# Reading an antibody interface with holo-[acyl-carrier-protein] synthase

The target is bacterial holo-[acyl-carrier-protein] synthase, which attaches a phosphopantetheine arm to acyl carrier protein. The site spans helices and an adjoining strand and loop, where hydrophobic side chains lie among arginines and acidic residues.

Target sequence: MIFGIGTDIVRVGRMQEDLDRFGDRFSERILTSGELLDFRKNANKANFLARRFAAKEATVKAMGTGFRDGIQLHDIEVTHDAQGKPILAFHGRAQEFLQAKNIAVAHISLADEKDHAVAFVTLETN

Starting antibody Fv: VH: QVQLVQSGAEVKKPGASVKVSCKAFGYTFTSYDIHWVRQAPGQGLEWVGWIDPEDGETNYAQKFQGRVTMTRDTSISTAYMELSRLRSDDTAVYYCARSTKKRFPFDIWGQGTMVTVSS VL: DIQMTQSPSSVSASVGDRVTIACRASESVADFLNWYQQRPGKAPQLLIYAISTLQSGVPSRFSGSGSGTDFTLTINSLQPEDFATYYCQQSIFMPVTFGGGTKLEIK

In silico complex, binder last:
């Protein structure tokens, strides 16, 4: 059963501006330590950040909460399966929320163009 | 016990420079960022910039680029903000404040330093 | 730069009243939304961080809510010490930006 859906669109230039001025200090505000490893390997750093910010925003929209009640950007992590498909991992308060609501499955799709990134997230209960 | 103590009030003429100090007590100085925020009389809060005391990395609001320099001396747990080519509209209370390095709120503020620029 | 818009710019209220203060960001600031209280002649003090988390020592009559771009500070049952100016702040994007402030005055 679908618990919720969320989508978000992020302007790449917004990420590029702060990345240019603040470097790692900016990316660390958005990315988990695991995501930072992937970020450092990625040639298109601003697009990477835009996709991750969009993913985390779309996730909390699908939860219906936004970032409140202790749910933080670092609680939501984009990982990949063996085939490179993006998969959401949940930590901290976000993980507790999913457990409390019996949310068993999360689906994510990511896309970007030169100027924008988009994320779409669906959450399912058993 | 955790506190930031700033230097005293300054009166300057246009074109001069001012250097405000901010001494940290009760915590490991290099573990937190230091931000500078100013407040003109009767006005709101305006961010000037920050410094990472560990390595001296700085970033300044574009409005102050070229006129502000932030430094620190880790041996005495003190941060400094120097503002040059002062104008009358630089008249404000200047605060230092600390934050955690990942972001975050300005949890401890200095008492403020009034800088008056008058001809 | 992210613009932070507070409303109202001032409010008159009585001890015991409930007051809400709104803050809107021009773009999403995720959970990097903080509130400060500034009493006359004093430095600002952290009140709430991460939208809704009360700083240590802050009374439970204060609460924060909202998400993304729209945020609210609520003070239930105003006390005499609550008459001050309140500022919201985003701390994810540089430059760090503050709302214009809301002055809370005794009626």
């Amino acid at each position: 059963m679908i618990f919720g859906i969320g989508t978000d669109i992020v302007r790449v230039g917004r990420m590029q501006e702060d990345l240019d001025r603040f470097g790692d200090r900016f990316s660390e505000r958005i990315l988990t330590s695991g995501e930072l490893l992937d970020f450092r390997k990625n040639a298109n750093k601003a697009n990477f950040l835009a996709r991750r910010f969009a993913a985390k925003e779309a996730t909390v929209k699908a939860m219906g909460t936004g970032f409140r009640d202790g749910i933080q950007l670092h609680d939501i992590e984009v990982t990949h399966d063996a085939q490179g498909k993006p998969i959401l991992a949940f930590h901290g308060r976000a993980q507790e929320f999913l457990q409390a609501k019996n949310i068993a499955v999360a689906h994510i799709s990511l896309a970007d163009e030169k100027d924008h990134a988009v994320a779409f997230v669906t959450l399912e209960t058993n | 016990q955790v506190q930031l103590v700033q230097s005293g009030a300054e009166v300057k003429k246009p074109g001069a420079s001012v250097k405000v100090s901010c001494k940290a007590f009760g915590y490991t100085f290099t573990s937190y960022d230091i931000h500078w925020v100013r407040q003109a009389p009767g006005q709101g809060l305006e961010w000037v910039g920050w410094i990472d005391p560990e390595d001296g990395e700085t970033n300044y609001a574009q409005k102050f680029q070229g006129r502000v320099t932030m430094t620190r001396d880790t041996s005495i747990s003190t941060a400094y903000m120097e503002l040059s080519r002062l104008r009358s509209d630089d008249t404000a209370v200047y605060y230092c404040a600390r934050s955690t390095k990942k972001r975050f709120p300005f949890d401890i503020w200095g008492q403020g330093t009034m800088v008056t620029v008058s001809s | 730069d992210i613009q932070m818009t507070q409303s109202p710019s001032s409010v008159s209220a009585s001890v015991g009243d409930r007051v809400t203060i709104a803050c809107r960001a021009s773009e999403s600031v995720a959970d990097f939304l903080n509130w400060y209280q500034q009493r006359p002649g004093k430095a600002p003090q952290l009140l709430i961080y991460a939208i809704s988390t009360l700083q240590s020592g802050v009374p439970s009559r204060f609460s924060g809510s909202g998400s993304g771009t729209d945020f609210t500070l609520t003070i239930n049952s105003l006390q005499p010490e609550d008459f001050a100016t309140y500022y919201c702040q985003q701390s994810i994007f540089m430059p760090v930006t503050f709302g214009g402030g809301t002055k809370l005055e005794i009626k």

Binder residues are marked VH or VL, and unmarked residues belong to the target. Numbering is sequential along each chain. All structures and outcomes here are model predictions, plausible but untested by experiment.

At the start, VH Asp33 and VH Asp52 form salt bridges with Arg25, while VL Ala30 rests against Phe53, Phe67 and Leu73. Each mutant is made from, and compared with, the best design so far, called the working design.

## 1. VH 57 and 107, VL 30 and 92

The mutant combining VH Glu57→Leu, VH Asp107→Asn, VL Ala30→Leu and VL Ile92→Val ranks higher and becomes the working design. In CDR-L1, the longer VL Leu30 keeps alanine's partners and reaches Lys56 and Glu57, hydrogen-bonding to the latter through its backbone. VL Val92 trades contact with Phe53 for a backbone hydrogen bond to Arg29. The VH changes remove two negative charges at positions without steady target contact.

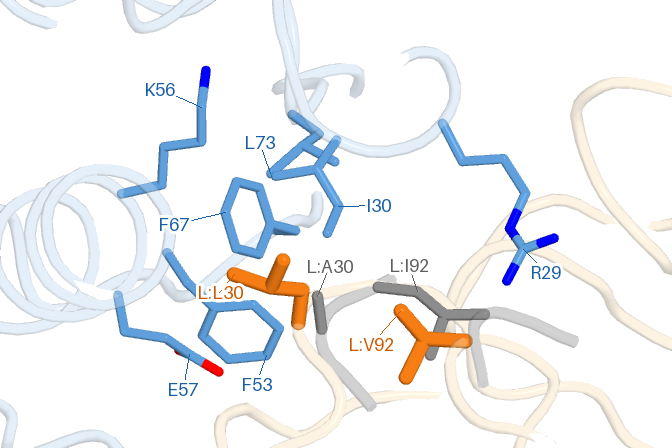
VL Ala30→Leu and VL Ile92→Val, with old side chains gray, new ones orange, and target residues including Arg29, Phe53 and Glu57 blue. These views use one predicted model apiece and draw its polar contacts as dashes; the text follows the consensus of the predictions, so the two can differ.

## 2. VH 103

With VH Arg103→Tyr, computed binding goes down sharply. This CDR-H3 arginine has no steady partner, and the mutant cannot be placed reliably on the target, so contacts offer no explanation.

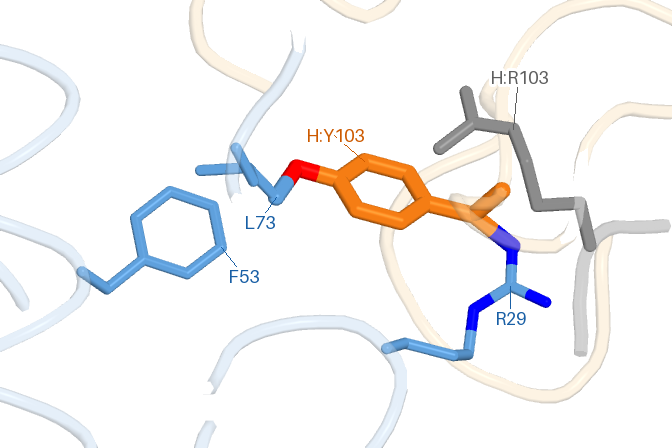
VH Arg103→Tyr, shown with Arg29, Phe53 and Leu73.

## 3. VH 57 and 107

The reversions VH Leu57→Glu and VH Asn107→Asp rank far lower. The glutamate only grazes Arg25 and the aspartate has no steady partner, while VH Asn59 and VH Lys101 lose hydrogen bonds to Arg21 and Arg25, respectively. The uncharged pair therefore matters, perhaps through loop shape or overall charge, and stays in the working design.

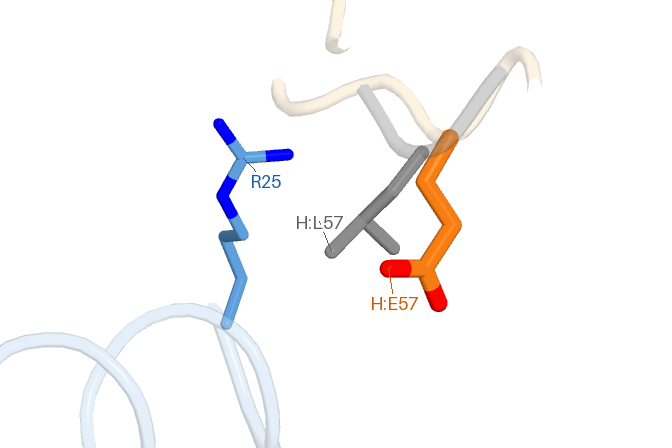
VH Leu57→Glu near Arg25, with the old binder laid onto the new pose.

## 4. VH 103 and 105

Together, VH Arg103→Tyr and VH Pro105→Glu are superior by the score, and both are kept. The tyrosine brushes Gln72, Leu73 and His74, and neighboring VH Lys102 gains hydrogen bonds to Arg29 and His74, though VL Glu27 loses a salt bridge to Arg11. Position VH 105 has no steady contact before or after. Since the tyrosine alone fares so poorly, replacing proline may let CDR-H3 bend to accommodate it.

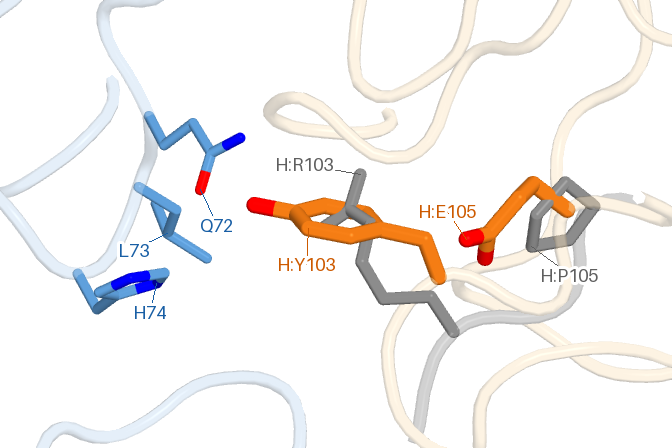
VH Arg103→Tyr and VH Pro105→Glu, with Gln72, Leu73 and His74.

## 5. VL 52

VL Ser52→His leaves computed binding about the same and is not kept. In CDR-L2, serine touches Arg68 and hydrogen-bonds to the Gly70 backbone. Histidine bonds instead to the backbones of Phe67 and Ile71 and covers more surface, apparently an even exchange.

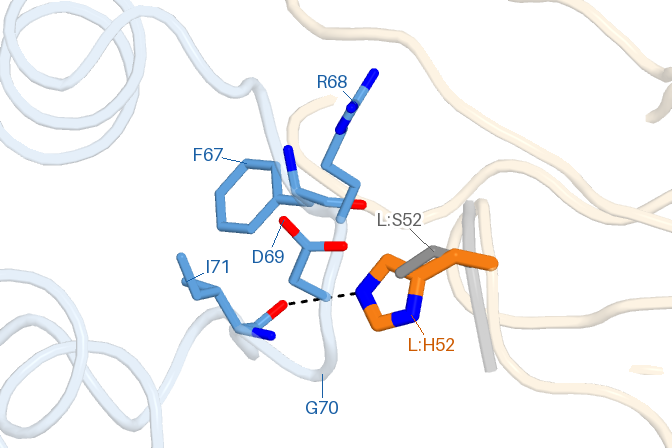
VL Ser52→His beside the stretch from Phe67 to Ile71.

## 6. VH 50 and 104

The pair VH Trp50→Ser and VH Phe104→His ranks lower. Both original rings lie against Phe22, and neither replacement does. VH Asp33 also loses its salt bridge to Arg25, although VH Asp55 gains one. Reduced hydrophobic cover over Phe22 is a plausible cost.

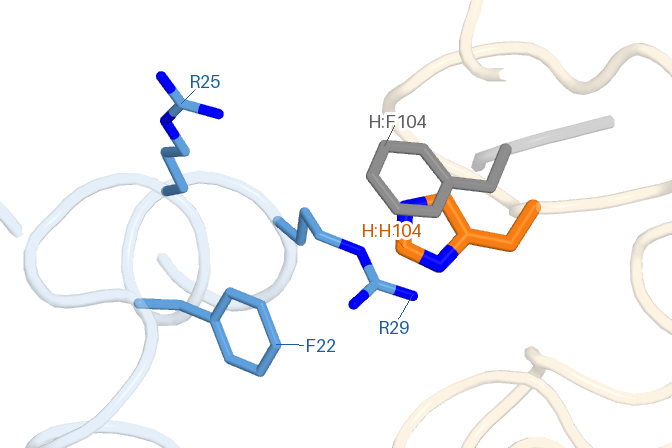
VH Phe104→His, with Phe22, Arg25 and Arg29.

## 7. VL 95

After VL Pro95→Thr, computed binding goes up, and the change joins the working design. This CDR-L3 proline only skims Arg21, and threonine has no steady partner. Elsewhere, VL Ser91 gains a hydrogen bond to Arg29, VL Val92 meets Phe53 and VH Asn59 meets Phe22, while VH Phe104 loosens from Phe22 and Arg29. The benefit seems indirect, perhaps from a loop that settles differently without proline.

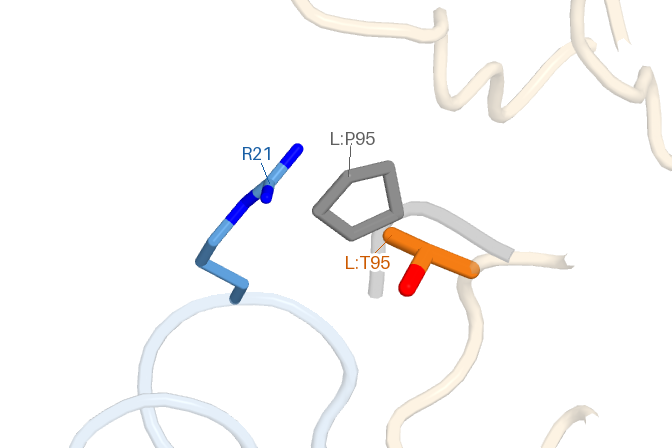
VL Pro95→Thr, shown with Arg21.

## 8. VH 54 and 103, VL 30 and 92

A mutant carrying VH Glu54→Ser, VH Tyr103→Pro, VL Leu30→Ile and VL Val92→Ile is far inferior by the score. Both VL positions keep their partners, and VH 54 has no steady contact either way. Proline gives up tyrosine's light touch on Gln72, Leu73 and His74 and may constrain CDR-H3, but the contacts do not explain so large a drop.

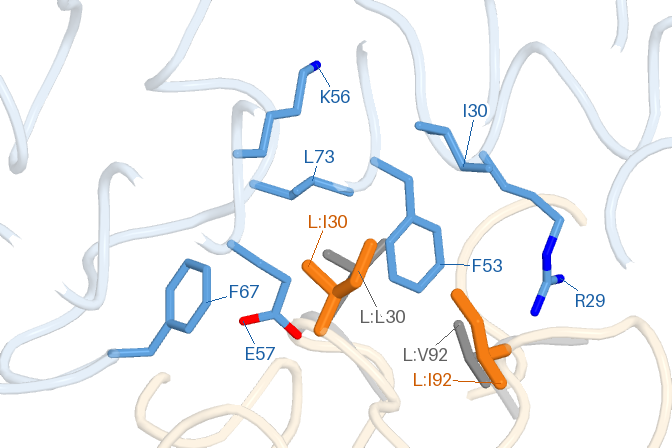
VL Leu30→Ile and VL Val92→Ile, with Phe53, Glu57 and Leu73.

## 9. VL 30 and 92

Combining VL Leu30→Val with VL Val92→Arg sends computed binding far down. The shorter VL Val30 loses Glu57, as does nearby VL Ser28. VL Arg92 still touches Phe53 but brings a positive charge close to Arg14. Lost hydrogen bonds and repulsion could both contribute.

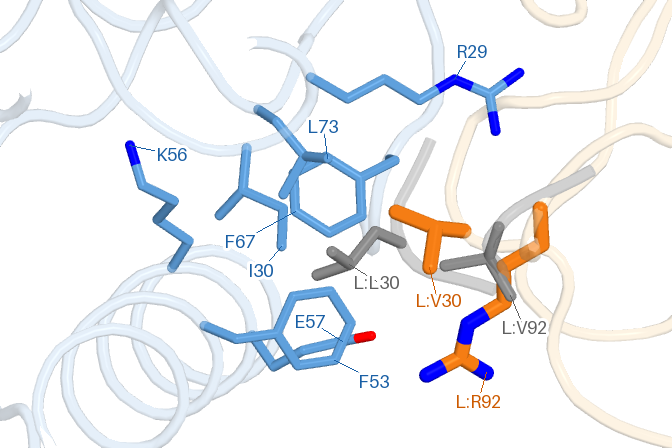
VL Leu30→Val and VL Val92→Arg, with Arg29, Phe53 and Glu57.

## 10. VH 33, VL 92

With VH Asp33→Glu and VL Val92→Trp, the design ranks lower. Tryptophan extends beyond Phe53 to Met15, Phe26 and Ile30, while VL Phe93 loses Met15. In CDR-H1, glutamate keeps aspartate's charge but not its salt bridge to Arg25, which picks up VH Asp55. The extra hydrophobic contact may not repay these rearrangements.

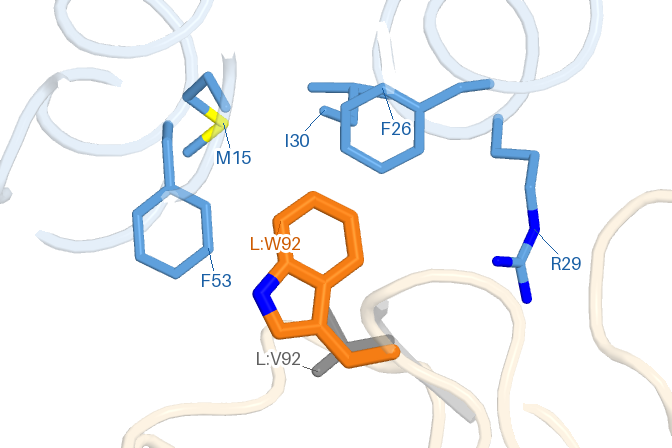
VL Val92→Trp among Met15, Phe26, Ile30 and Phe53.

## 11. VH 50, VL 30, 32 and 49

VH Trp50→Met, VL Leu30→Pro, VL Phe32→Tyr and VL Tyr49→Thr together rank much lower. Proline has no backbone NH to donate, consistent with the lost hydrogen bond to Glu57. VL Tyr32 bonds to the Arg29 backbone, but both it and VL Asp31 lose Leu73. Methionine still meets Phe22, and the framework threonine drops a faint contact with Gln72. Disruption of CDR-L1 is a likely contributor.

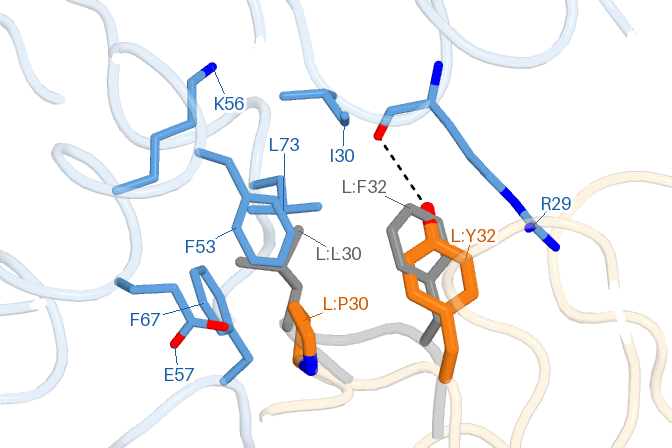
VL Leu30→Pro and VL Phe32→Tyr, with Arg29, Glu57 and Leu73.

## 12. VH 57 and 101, VL 30 and 52

For VH Leu57→Tyr, VH Lys101→Val, VL Leu30→Phe and VL Ser52→Asn, computed binding goes down steeply. VL Phe30 touches Phe53, Phe67 and Leu73 but loses Glu57. Valine removes a like charge near Arg25, yet that arginine loses its bonds to the VH 101 backbone and VH Asp33. New hydrogen bonds from VH Tyr57 and VL Asn52 to the target backbone apparently cannot compensate.

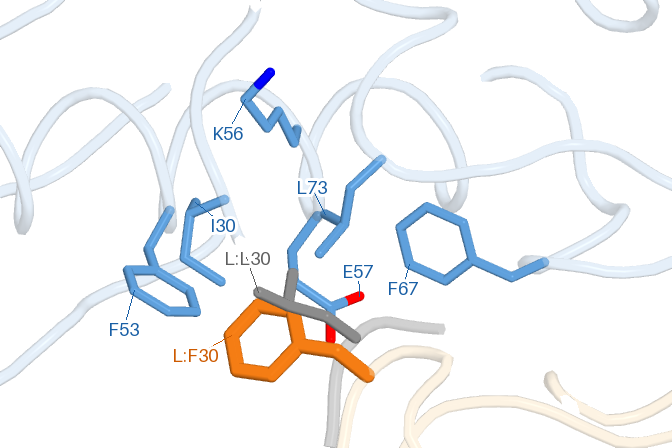
VL Leu30→Phe, with Phe53, Glu57, Phe67 and Leu73.

## 13. VH 101 and 103

The mutant with VH Lys101→Arg and VH Tyr103→Asp ranks about level, so the working design stands. Like lysine, arginine lies against Arg25 despite their shared charge, though its backbone bond moves to Arg29. Aspartate retains only a glancing contact with Arg29, suggesting that the tyrosine ring is dispensable in this setting.

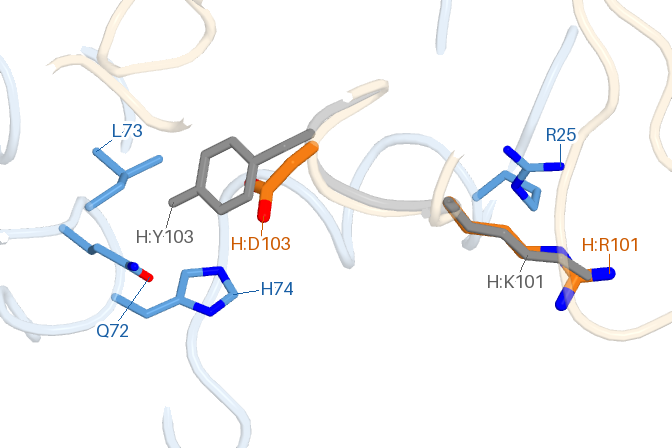
VH Lys101→Arg and VH Tyr103→Asp, with Arg25, Gln72, Leu73 and His74.

## 14. VH 50 and 104, VL 53 and 92

The combination of VH Trp50→Asp, VH Phe104→Trp, VL Thr53→Asn and VL Val92→Trp is greatly inferior by the score. Beforehand, VH Trp50 touches Phe22, VL Thr53 hydrogen-bonds to Gln72 and VL Val92 meets Phe53. The mutant's placement is too uncertain to read contacts, so a charge beside Phe22 and crowding by tryptophans are only possible causes.

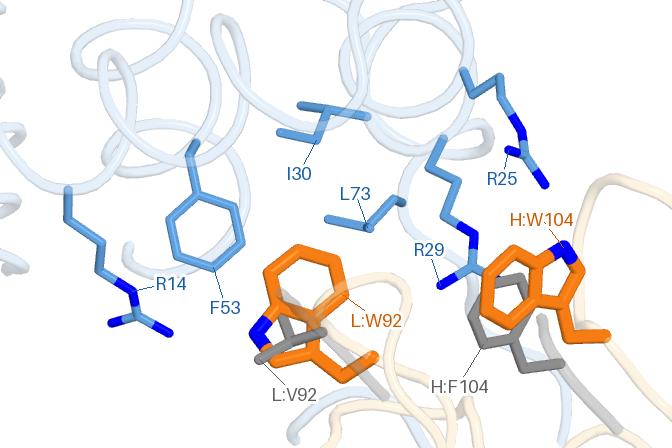
VL Val92→Trp and VH Phe104→Trp, with Arg25, Arg29 and Phe53.

## 15. VH 104

VH Phe104→Leu makes little difference by the score and is not carried forward. Both side chains merely brush Arg25 and Arg29, so this CDR-H3 position seems not to need an aromatic ring.

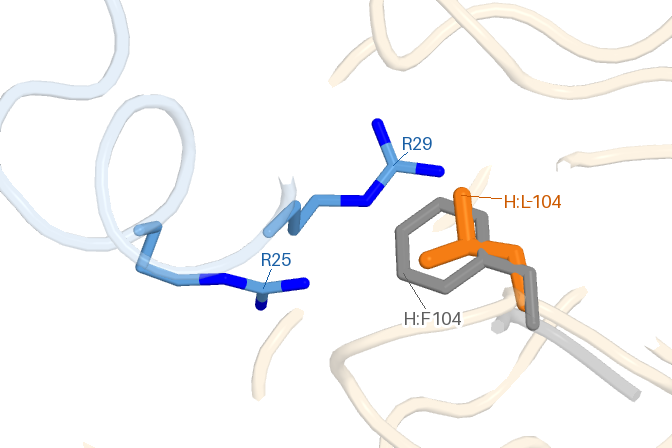
VH Phe104→Leu near Arg25 and Arg29.

## 16. VH 59, VL 52, 53 and 93

Introducing VH Asn59→Trp, VL Ser52→Trp, VL Thr53→Ser and VL Phe93→Trp gives a mutant that ranks far lower. The first three positions lose hydrogen bonds to Arg21, Gly70 and Gln72, respectively, although VL Trp52 gains one to the Phe67 backbone. VL Trp93 reaches no new partners, and VL Leu30 loses its bond to Glu57. Added bulk may be unsettling the polar contacts.

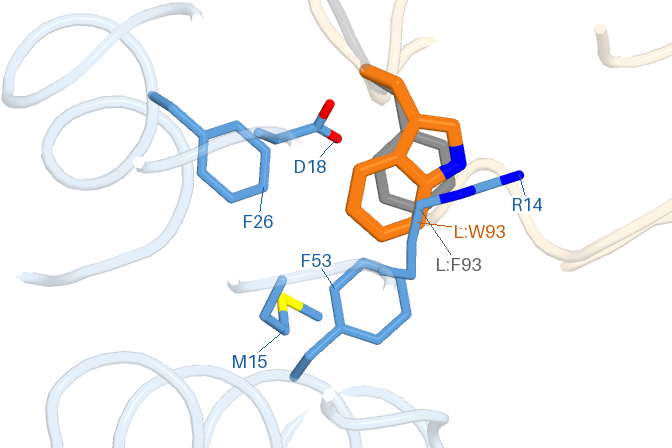
VL Phe93→Trp among Arg14, Met15, Asp18, Phe26 and Phe53.

## 17. VL 31

With VL Asp31→Leu, computed binding is essentially unchanged, and the aspartate stays. Leucine keeps Phe67 and Leu73 and adds Val60 and Gln72, but forfeits the hydrogen bond to the Leu73 backbone, which VH Tyr103 now engages. Gains and losses appear to cancel.

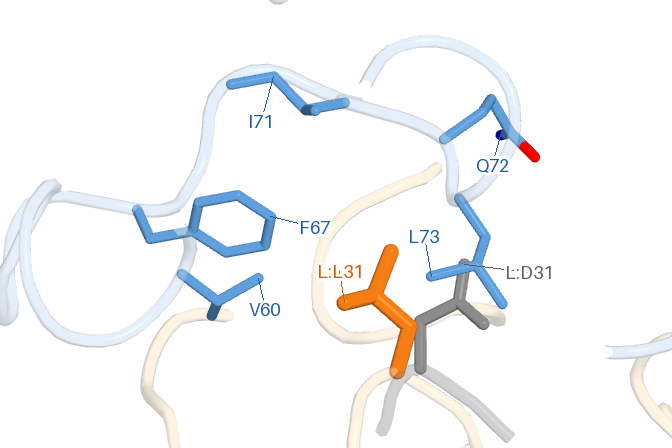
VL Asp31→Leu, with Val60, Phe67, Gln72 and Leu73.

## The resulting design

Mutant 7 is the best overall and ranks far higher than the start. It carries VH Leu57, VH Tyr103, VH Glu105, VH Asn107, VL Leu30, VL Val92 and VL Thr95.

Final sequence: VH: QVQLVQSGAEVKKPGASVKVSCKAFGYTFTSYDIHWVRQAPGQGLEWVGWIDPEDGLTNYAQKFQGRVTMTRDTSISTAYMELSRLRSDDTAVYYCARSTKKYFEFNIWGQGTMVTVSS VL: DIQMTQSPSSVSASVGDRVTIACRASESVLDFLNWYQQRPGKAPQLLIYAISTLQSGVPSRFSGSGSGTDFTLTINSLQPEDFATYYCQQSVFMTVTFGGGTKLEIK

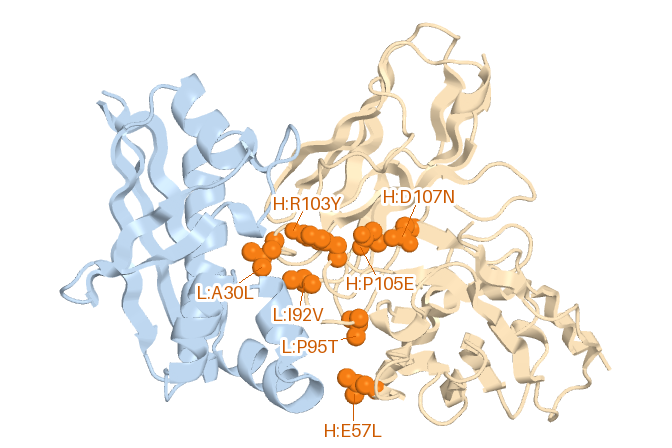
The final complex, with the target pale blue, the binder pale orange and side chains that differ from the start as orange spheres.

## What this target wants

The predictions favor hydrophobic contacts bordered by well-placed polar ones. VL Leu30 lies against Phe53 and Leu73 while its backbone bonds to Glu57. Compact VL Val92 meets Phe53, aromatic VL Phe93 covers Met15 and Phe26, and VL Phe32 spans Arg29 and Leu73. VH Trp50 and VL Met94 give Phe22 nonpolar partners. The short acids VH Asp33 and VH Asp52 pair with Arg25, while small polar side chains at VH 59, VL 53 and VL 91 hydrogen-bond to Arg21, Gln72 and Arg29, respectively.

Positions with little direct contact count too. The model prefers the uncharged pair at VH 57 and 107, threonine over proline at VL 95, and glutamate over proline at VH 105 when VH 103 is tyrosine. It tolerates leucine at VL 31 or VH 104, and histidine at VL 52.

The predictions disfavor mutants that lose the Glu57 hydrogen bonds, put a small polar residue at VH 50, place arginine or tryptophan at VL 92, or add several bulky rings at once. These warnings come from combined changes, so none convicts a single residue.